Engineer: Which surface of the target does the binder cover?

Analyst: Mainly a loop and the adjoining, partly hydrophobic helical surface of Recombinase zinc beta ribbon domain-containing protein. All structures and binding effects here are computed predictions, not measurements.

Engineer: The target sequence is: MNATRPSLISGGSLCGRAAAWGRRHMAASTDPYLLRTLLWCGRCDVPMHPHPHCGERTYKCPLGCRKVPLSAEAIEAVTWTAAERRATLSGIAPPFRKSVLEQLLVKVILRANAPDDLRYIWRT

The starting design, a 93-residue minibinder, is: GVRQAARDVRSSFRSLRRKAQREGLFRSREFRREYRAIERDYQRVERELYALARQPPSPAAARELRRIPRAAVRILVALIRLIDRARREKAAQ

Modelled complex:
């Protein structure tokens, strides 16, 4: 089969697939949501979902218990600061930050009855 | 890709080592012993990452892409915990 046209371009993806495969499976993630899988709604006891809202990254409770999505940048900054107070994290490259947090934290709970109050459940 | 991940692990490891050096933690023989064990594991994982970067796609390579980076994170966390313990012990003296 002469594969010099679009089919060659589509078939040449083995190298591209390896690169994409490596990026997707690496602990060095480019996931913009630092707390995906870690942030929990304290009122509903369910994981909070990443939610793009008006051009901002946010987290929201999937059960709708909160009318205003939470700024992801704000919560992530507070959480990282809390983690830095607990552990020596200076110098950890940004792509590894999520995976390091997953080893230090069980979860981060947004409390139901406090304004933006976070409770940290540490693995140690 | 994988080469960049290897460089990021190296950068992170070296940054933690320099912090331990600046704080005088290497003066302790016990710290040096535990550090050498972690460094040995780091060097092995670093070699594995570079070797993985040369492999063609395969099911074995996909399994390695999950295993090796997780091992790298465990090594960084082990070093973080060693440093923090040593800092607390030094502060209690």
């Amino acid at each position: 089969m002469n594969a010099t046209r679009p089919s060659l371009i589509s078939g040449g993806s083995l190298c591209g697939r390896a690169a994409a495969w490596g990026r997707r499976h690496m602990a060095a993630s480019t996931d913009p949501y630092l707390l995906r899988t870690l942030l929990w709604c304290g009122r509903c006891d369910v994981p909070m979902h990443p939610h793009p809202h008006c051009g901002e990254r946010t987290y929201k409770c999937p059960l709708g218990c909160r009318k205003v999505p939470l700024s992801a940048e704000a919560i992530e900054a507070v959480t990282w600061t809390a983690a830095e107070r607990r552990a020596t994290l200076s110098g950890i490259a940004p792509p590894f930050r999520k995976s390091v947090l997953e080893q230090l934290l069980v979860k981060v709970i947004l409390r139901a009855n406090a304004p933006d109050d976070l409770r940290y459940i540490w693995r140690t | 890709g994988v080469r960049q991940a290897a460089r990021d692990v190296r950068s992170s490891f070296r940054s933690l080592r320099r912090k331990a050096q600046r704080e005088g933690l290497f003066r302790s023989r016990e710290f040096r012993r535990e550090y050498r064990a972690i460094e040995r594991d780091y060097q092995r994982v670093e070699r594995e990452l570079y070797a993985l970067a040369r492999q063609p796609p395969s099911p074995a390579a996909a399994r390695e892409l999950r295993r090796i980076p997780r091992a790298a994170v465990r090594i960084l966390v082990a070093l973080i915990r060693l440093i923090d313990r040593a800092r607390r012990e030094k502060a209690a003296q």

Each trial makes replacements in the incumbent, the best binder so far. What happens with Lys19 to Glu, Pro57 to Asp, Ile80 to Glu and Arg87 to Pro?

Analyst: Predicted affinity falls sharply, and no reliable pose emerges. Originally, Lys19 and Arg87 meet target Thr88, loop residue Pro57 touches target Ala18, and Ile80 rests against target Thr88, Leu89 and Ile92. Burying a charge at 80 or putting proline in helix 3 could each be responsible.

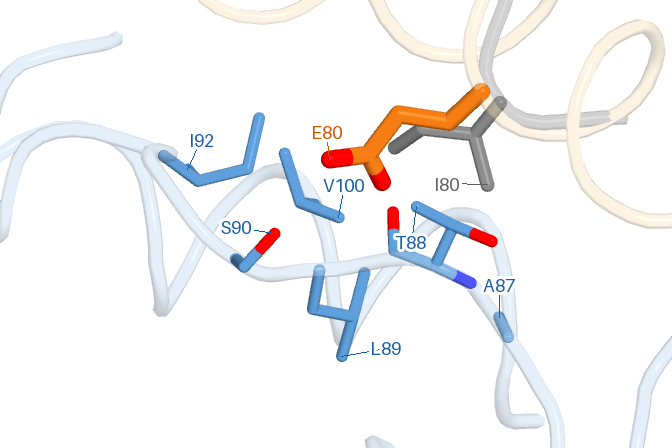
Binder Ile80 to Glu, overlaid on the earlier pose, with the old side chain gray, the new orange, and target residues including Thr88, Leu89 and Ile92 blue. The close-ups each come from a single predicted structure, whose polar contacts are dashed; the text goes by what most predictions agree on, which may be fewer bonds.

Engineer: And Ala5 to Leu, Leu49 to Asn, Arg66 to Pro and Val73 to Arg?

Analyst: That comes out far behind in the prediction, with no dependable placement. Only Val73, in helix 3, has substantial contacts beforehand, with target Phe96, Ser99 and Val100. Arginine may not fit there, though the other replacements could disturb the binder's fold.

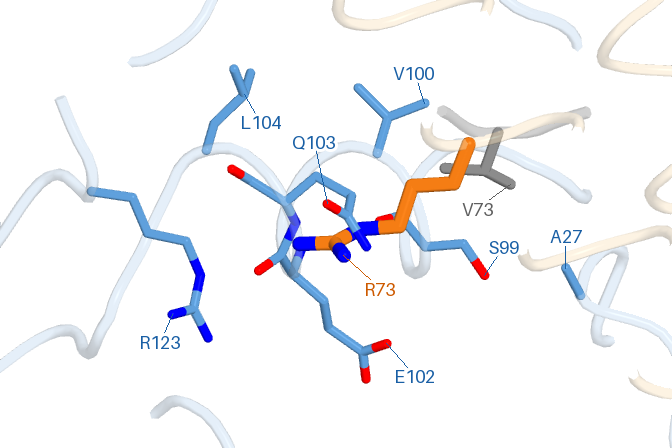
Binder Val73 to Arg, overlaid on the earlier pose near target Ser99, Val100 and Gln103.

Engineer: What about Lys19 to Val alone?

Analyst: It is predicted to bind more tightly and becomes the incumbent. Both side chains reach from helix 1 to target Thr88, but valine may suit the threonine's methyl group better than flexible, charged lysine. Binder Pro57 and Leu65 also pick up target Trp21 and His25, respectively.

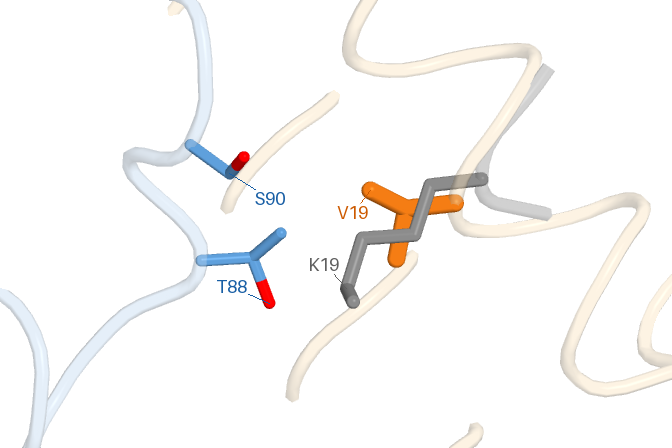
Binder Lys19 to Val beside target Thr88 and Ser90.

Engineer: Val2 to Ala with Val9 to Ala?

Analyst: Computed binding goes up, and both carry forward. In helix 1, position 2 lets go of target Met26, while position 9 stays against target Phe96. Binder Asp8 gains target Pro95 and binder Leu76 gains target Phe96, while the previous trial's added contacts disappear.

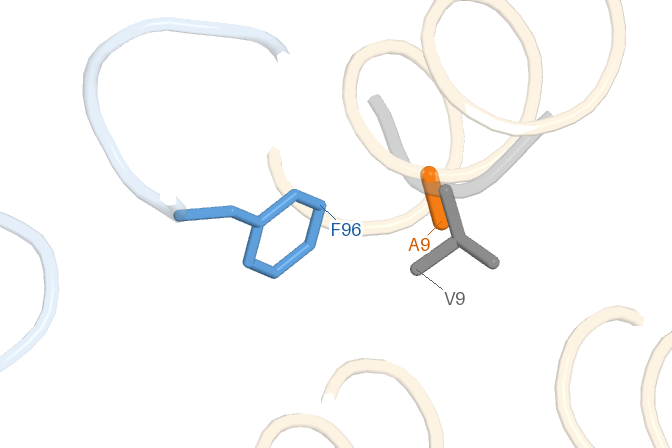
Binder Val9 to Ala beside target Phe96.

Engineer: How does Ile80 to Phe fare?

Analyst: It is predicted to destabilize the complex severely. The incumbent's Ile80 lies against target Thr88, whereas the variant cannot be placed with confidence. Hydrophobicity alone seems insufficient, and the rigid ring is probably too bulky.

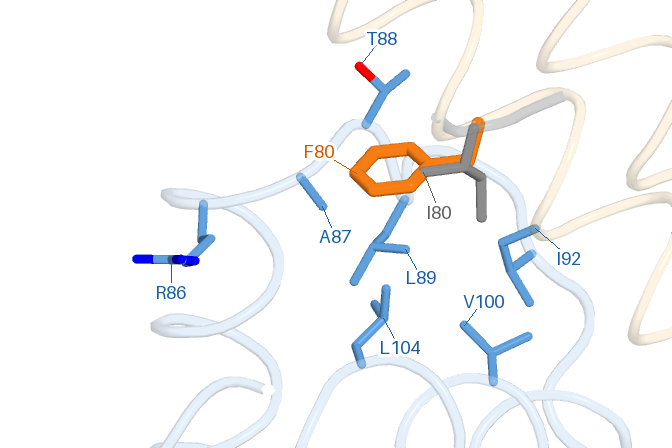
Binder Ile80 to Phe, overlaid on the earlier pose near target Thr88, Ile92 and Val100.

Engineer: And Val73 to Met?

Analyst: Computed binding goes down steeply, leaving no trustworthy pose. Valine fits against target Phe96, Ser99 and Val100. Methionine is uncharged but long, so limited room could explain both this result and the earlier one involving arginine.

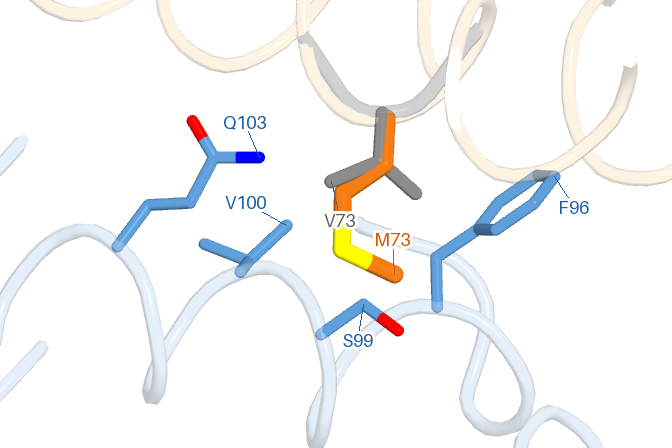
Binder Val73 to Met, overlaid on the earlier pose near target Phe96, Ser99 and Val100.

Engineer: What follows from Asp8 to Glu and Arg87 to Lys?

Analyst: The pair is predicted to bind more weakly. Glu8 keeps aspartate's contacts with target Ala93, Pro95 and Phe96, but Lys87 only grazes target Thr88, where arginine makes a hydrogen bond. That loss may matter, although neither replacement is tested alone.

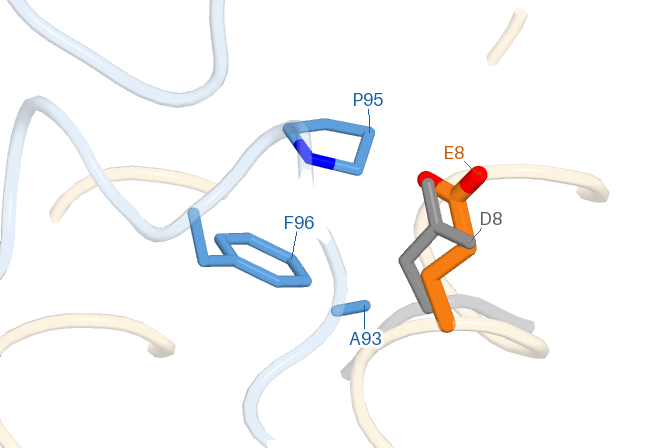
Binder Asp8 to Glu beside target Ala93, Pro95 and Phe96.

Engineer: Val19 to Arg together with Arg81 to His?

Analyst: Predicted affinity falls. Arg19 still touches target Thr88. His81 loses arginine's hydrogen bond to the backbone of target Gln103, perhaps for lack of reach, and merely brushes target Leu104. A new bond from binder Ser15 to the backbone of target Ser90 apparently cannot compensate.

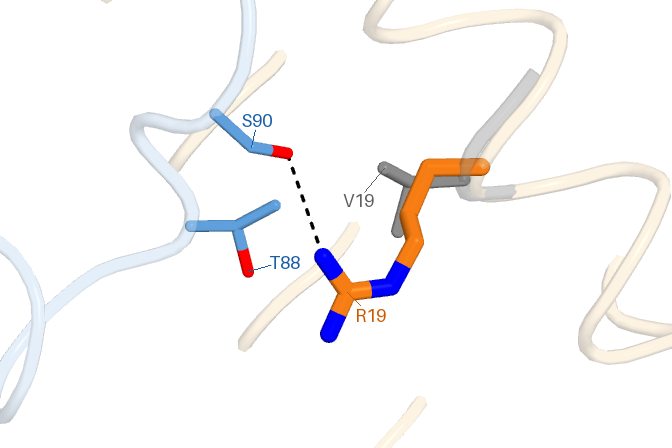
Binder Val19 to Arg near target Thr88 and Ser90.

Engineer: What about Ala9 to Val, restoring the original residue?

Analyst: Computed binding is essentially unchanged, so Ala9 stays. Either side chain sits against target Phe96. This suggests that the earlier paired gain owes more to Val2 to Ala, though the contacts do not show why.

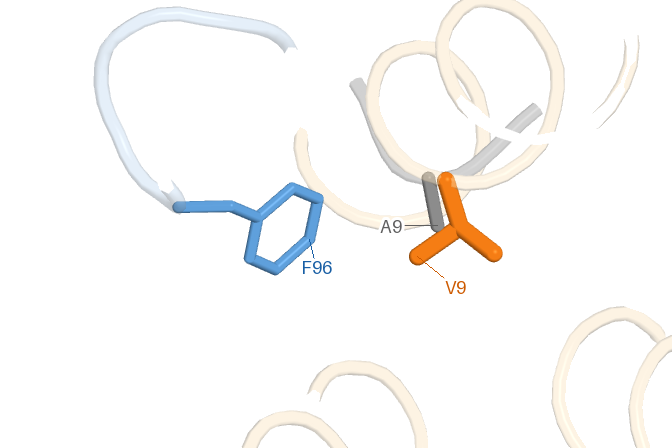
Binder Ala9 to Val beside target Phe96.

Engineer: Now Ala5 to Glu, Val19 to Leu, Leu76 to Phe and Arg87 to Val?

Analyst: This trial comes out far behind in the prediction. Position 5 still skims target Phe96, and Leu19 keeps target Thr88. Phe76 reaches target Ile92 as well as Phe96, but the binder shifts: its Leu16, Ile83 and position 87 leave target Thr88, and its Val77 leaves target Val100. The larger ring may act as a wedge.

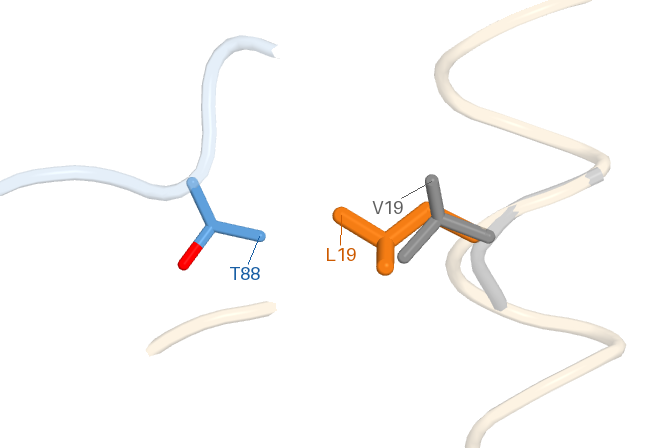
Binder Val19 to Leu beside target Thr88.

Engineer: Ser12 to Thr plus Leu76 to Val?

Analyst: Together they are predicted to destabilize the complex. Thr12 retains serine's contact with target Ile92 and its bond to the backbone of target Ala93, and both new residues touch target Phe96. The binder moves, however, gaining contacts along helix 3 while its Asp8 loses target Phe96 and its Leu16 and Val19 lose target Thr88. Branching close to the backbone may alter how the helices settle.

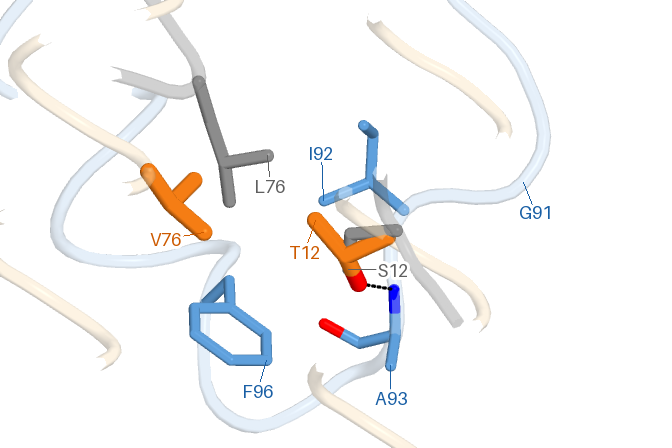
Binder Ser12 to Thr and Leu76 to Val around target Ile92, Ala93 and Phe96.

Engineer: What does Arg14 to Gln do?

Analyst: Predicted affinity holds about level, and the incumbent stays. Neither residue at this helix 1 position makes a lasting target contact, which probably explains the indifference.

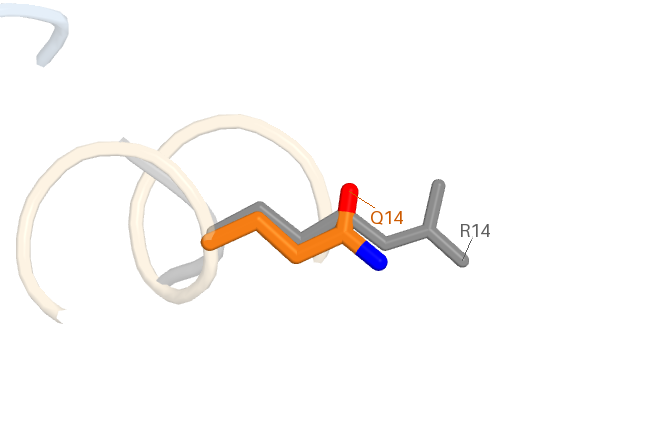
Binder Arg14 to Gln, with no target residue close enough to draw.

Engineer: Asp8 to Ala, Ser11 to Leu, Asp84 to Gln and Arg87 to Thr?

Analyst: That variant is predicted to bind far more weakly, and its pose is uncertain. In the incumbent, Asp84 and Arg87 hydrogen-bond to target Thr88, Asp8 meets target Ala93, Pro95 and Phe96, and Ser11 grazes target Gly91. Disturbing polar contacts on both helices may be too much at once.

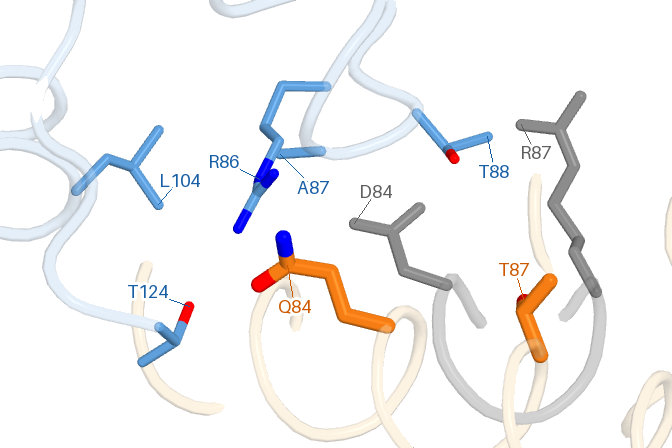
Binder Asp84 to Gln and Arg87 to Thr near target Ala87 and Thr88.

Engineer: And Asp8 to Tyr with Ser12 to Tyr?

Analyst: Computed binding drops a long way, with no convincing arrangement of the complex. Little Ser12 sits against target Ile92 and bonds to the target backbone, with Asp8 one turn away. Two aromatic rings probably crowd that close approach.

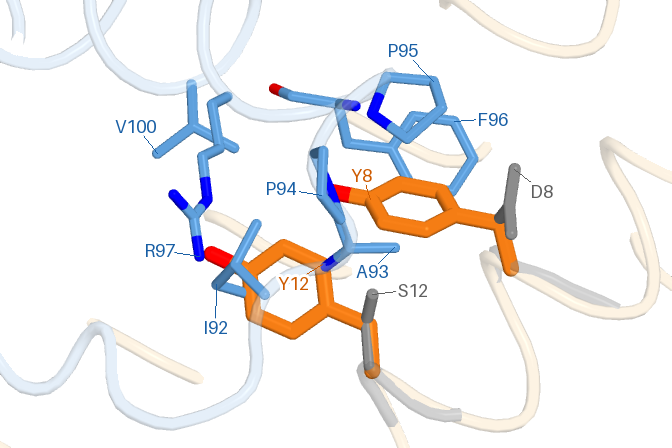
Binder Ser12 to Tyr and Asp8 to Tyr, overlaid on the earlier pose near target Ile92, Ala93 and Phe96.

Engineer: What about Ala37 to Arg, Pro69 to Met, Asp84 to Phe and Arg87 to Lys?

Analyst: Predicted affinity rises, and all four enter the incumbent. Met69 settles against target Phe96, which proline hardly reaches. Phe84 trades aspartate's contacts with target Ala87 and Thr88 for target Leu104 and Thr124. Lys87 gives up the bond to target Thr88, and position 37, in helix 2, remains off the interface.

The binder shifts, so its Leu16 and Val19 leave target Thr88 while its Ser11 and Ser15 bond to the backbone of target Gly91 and Ser90. New hydrophobic packing plausibly outweighs the lost bonds, but no single replacement can take the credit.

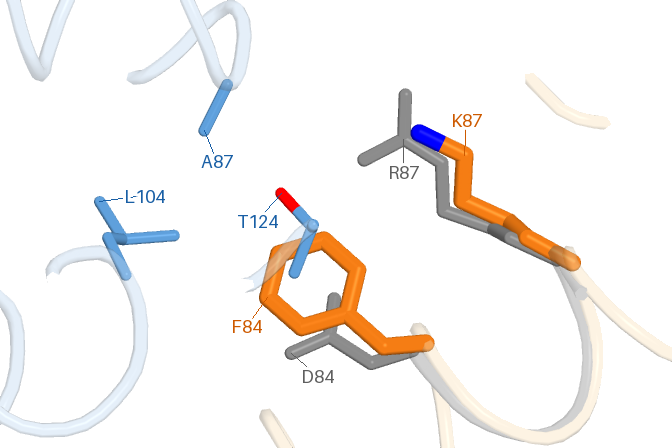
Binder Asp84 to Phe and Arg87 to Lys near target Ala87, Leu104 and Thr124, with the old binder overlaid on the new pose.

Engineer: How does Leu76 to Phe fare by itself?

Analyst: It is predicted to destabilize the complex greatly. The ring adds target Ile92 to leucine's contact with target Phe96, but the pose changes, and binder Ser11, Ser12 and Ser15 each lose a contact. Extra bulk seems to push helix 1 out of position, consistent with the earlier trial containing this replacement.

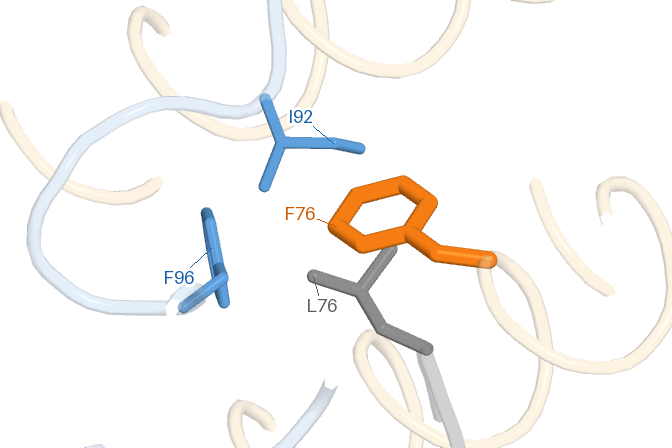
Binder Leu76 to Phe beside target Ile92 and Phe96.

Engineer: And Asp8 to Lys?

Analyst: Predicted affinity falls sharply. Lys8 keeps target Ala93 but loses Pro95. Despite some gains along helix 3, binder Arg18 loses its bonds to target Ser90, and binder Ala72 leaves target Phe96. Reversing a charge on an already arginine-rich binder may be costly, though the contacts do not establish that.

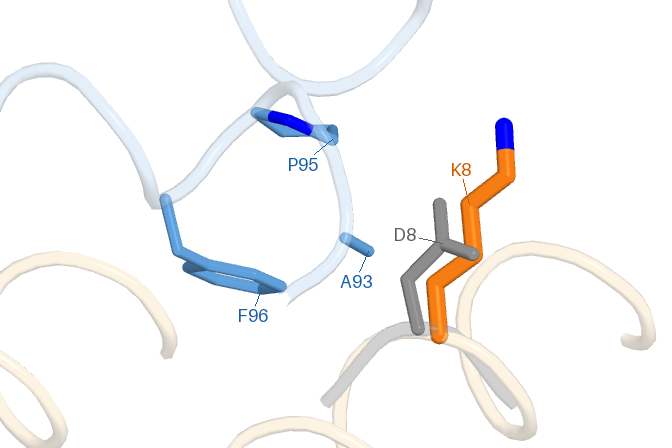
Binder Asp8 to Lys near target Ala93, Pro95 and Phe96.

Engineer: Which design ranks highest overall?

Analyst: The one combining Val2 to Ala, Val9 to Ala, Lys19 to Val, Ala37 to Arg, Pro69 to Met, Asp84 to Phe and Arg87 to Lys. It comes out far ahead of the start in the prediction, with a confidently modelled interface.

Its sequence is: GARQAARDARSSFRSLRRVAQREGLFRSREFRREYRRIERDYQRVERELYALARQPPSPAAARELRRIMRAAVRILVALIRLIFRAKREKAAQ

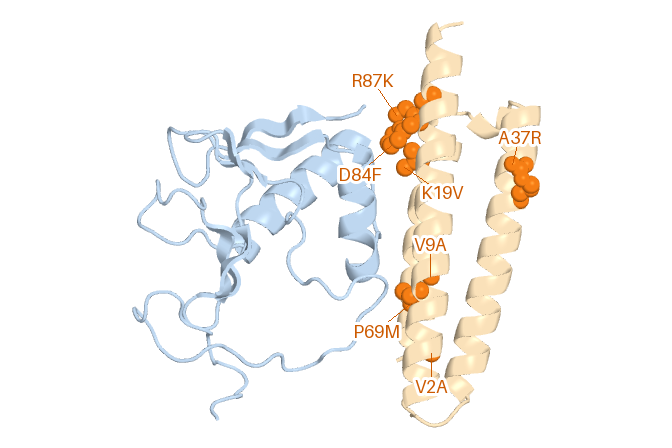
The whole final complex, with the target pale blue, the binder pale orange, and side chains that differ from the start as orange spheres.

Engineer: So what does this target want from a binder?

Analyst: The predictions favor nonpolar side chains around target Phe96, supplied by binder Ala9, Met69, Ala72, Val73 and Leu76. Further along helix 3, Ile80 covers target Val100, Arg81 bonds to target Gln103, and Phe84, favored as part of a group, reaches target Leu104. On helix 1, they favor aspartate at 8, small serines at 11, 12 and 15 bonding to the target loop's backbone, and valine over lysine at 19.

They argue against longer side chains at 73, phenylalanine at 76 or 80, and lysine at 8. Less certainly, since those replacements come in groups, they disfavor charge at 80, tyrosines at 8 and 12, and new prolines in helix 3.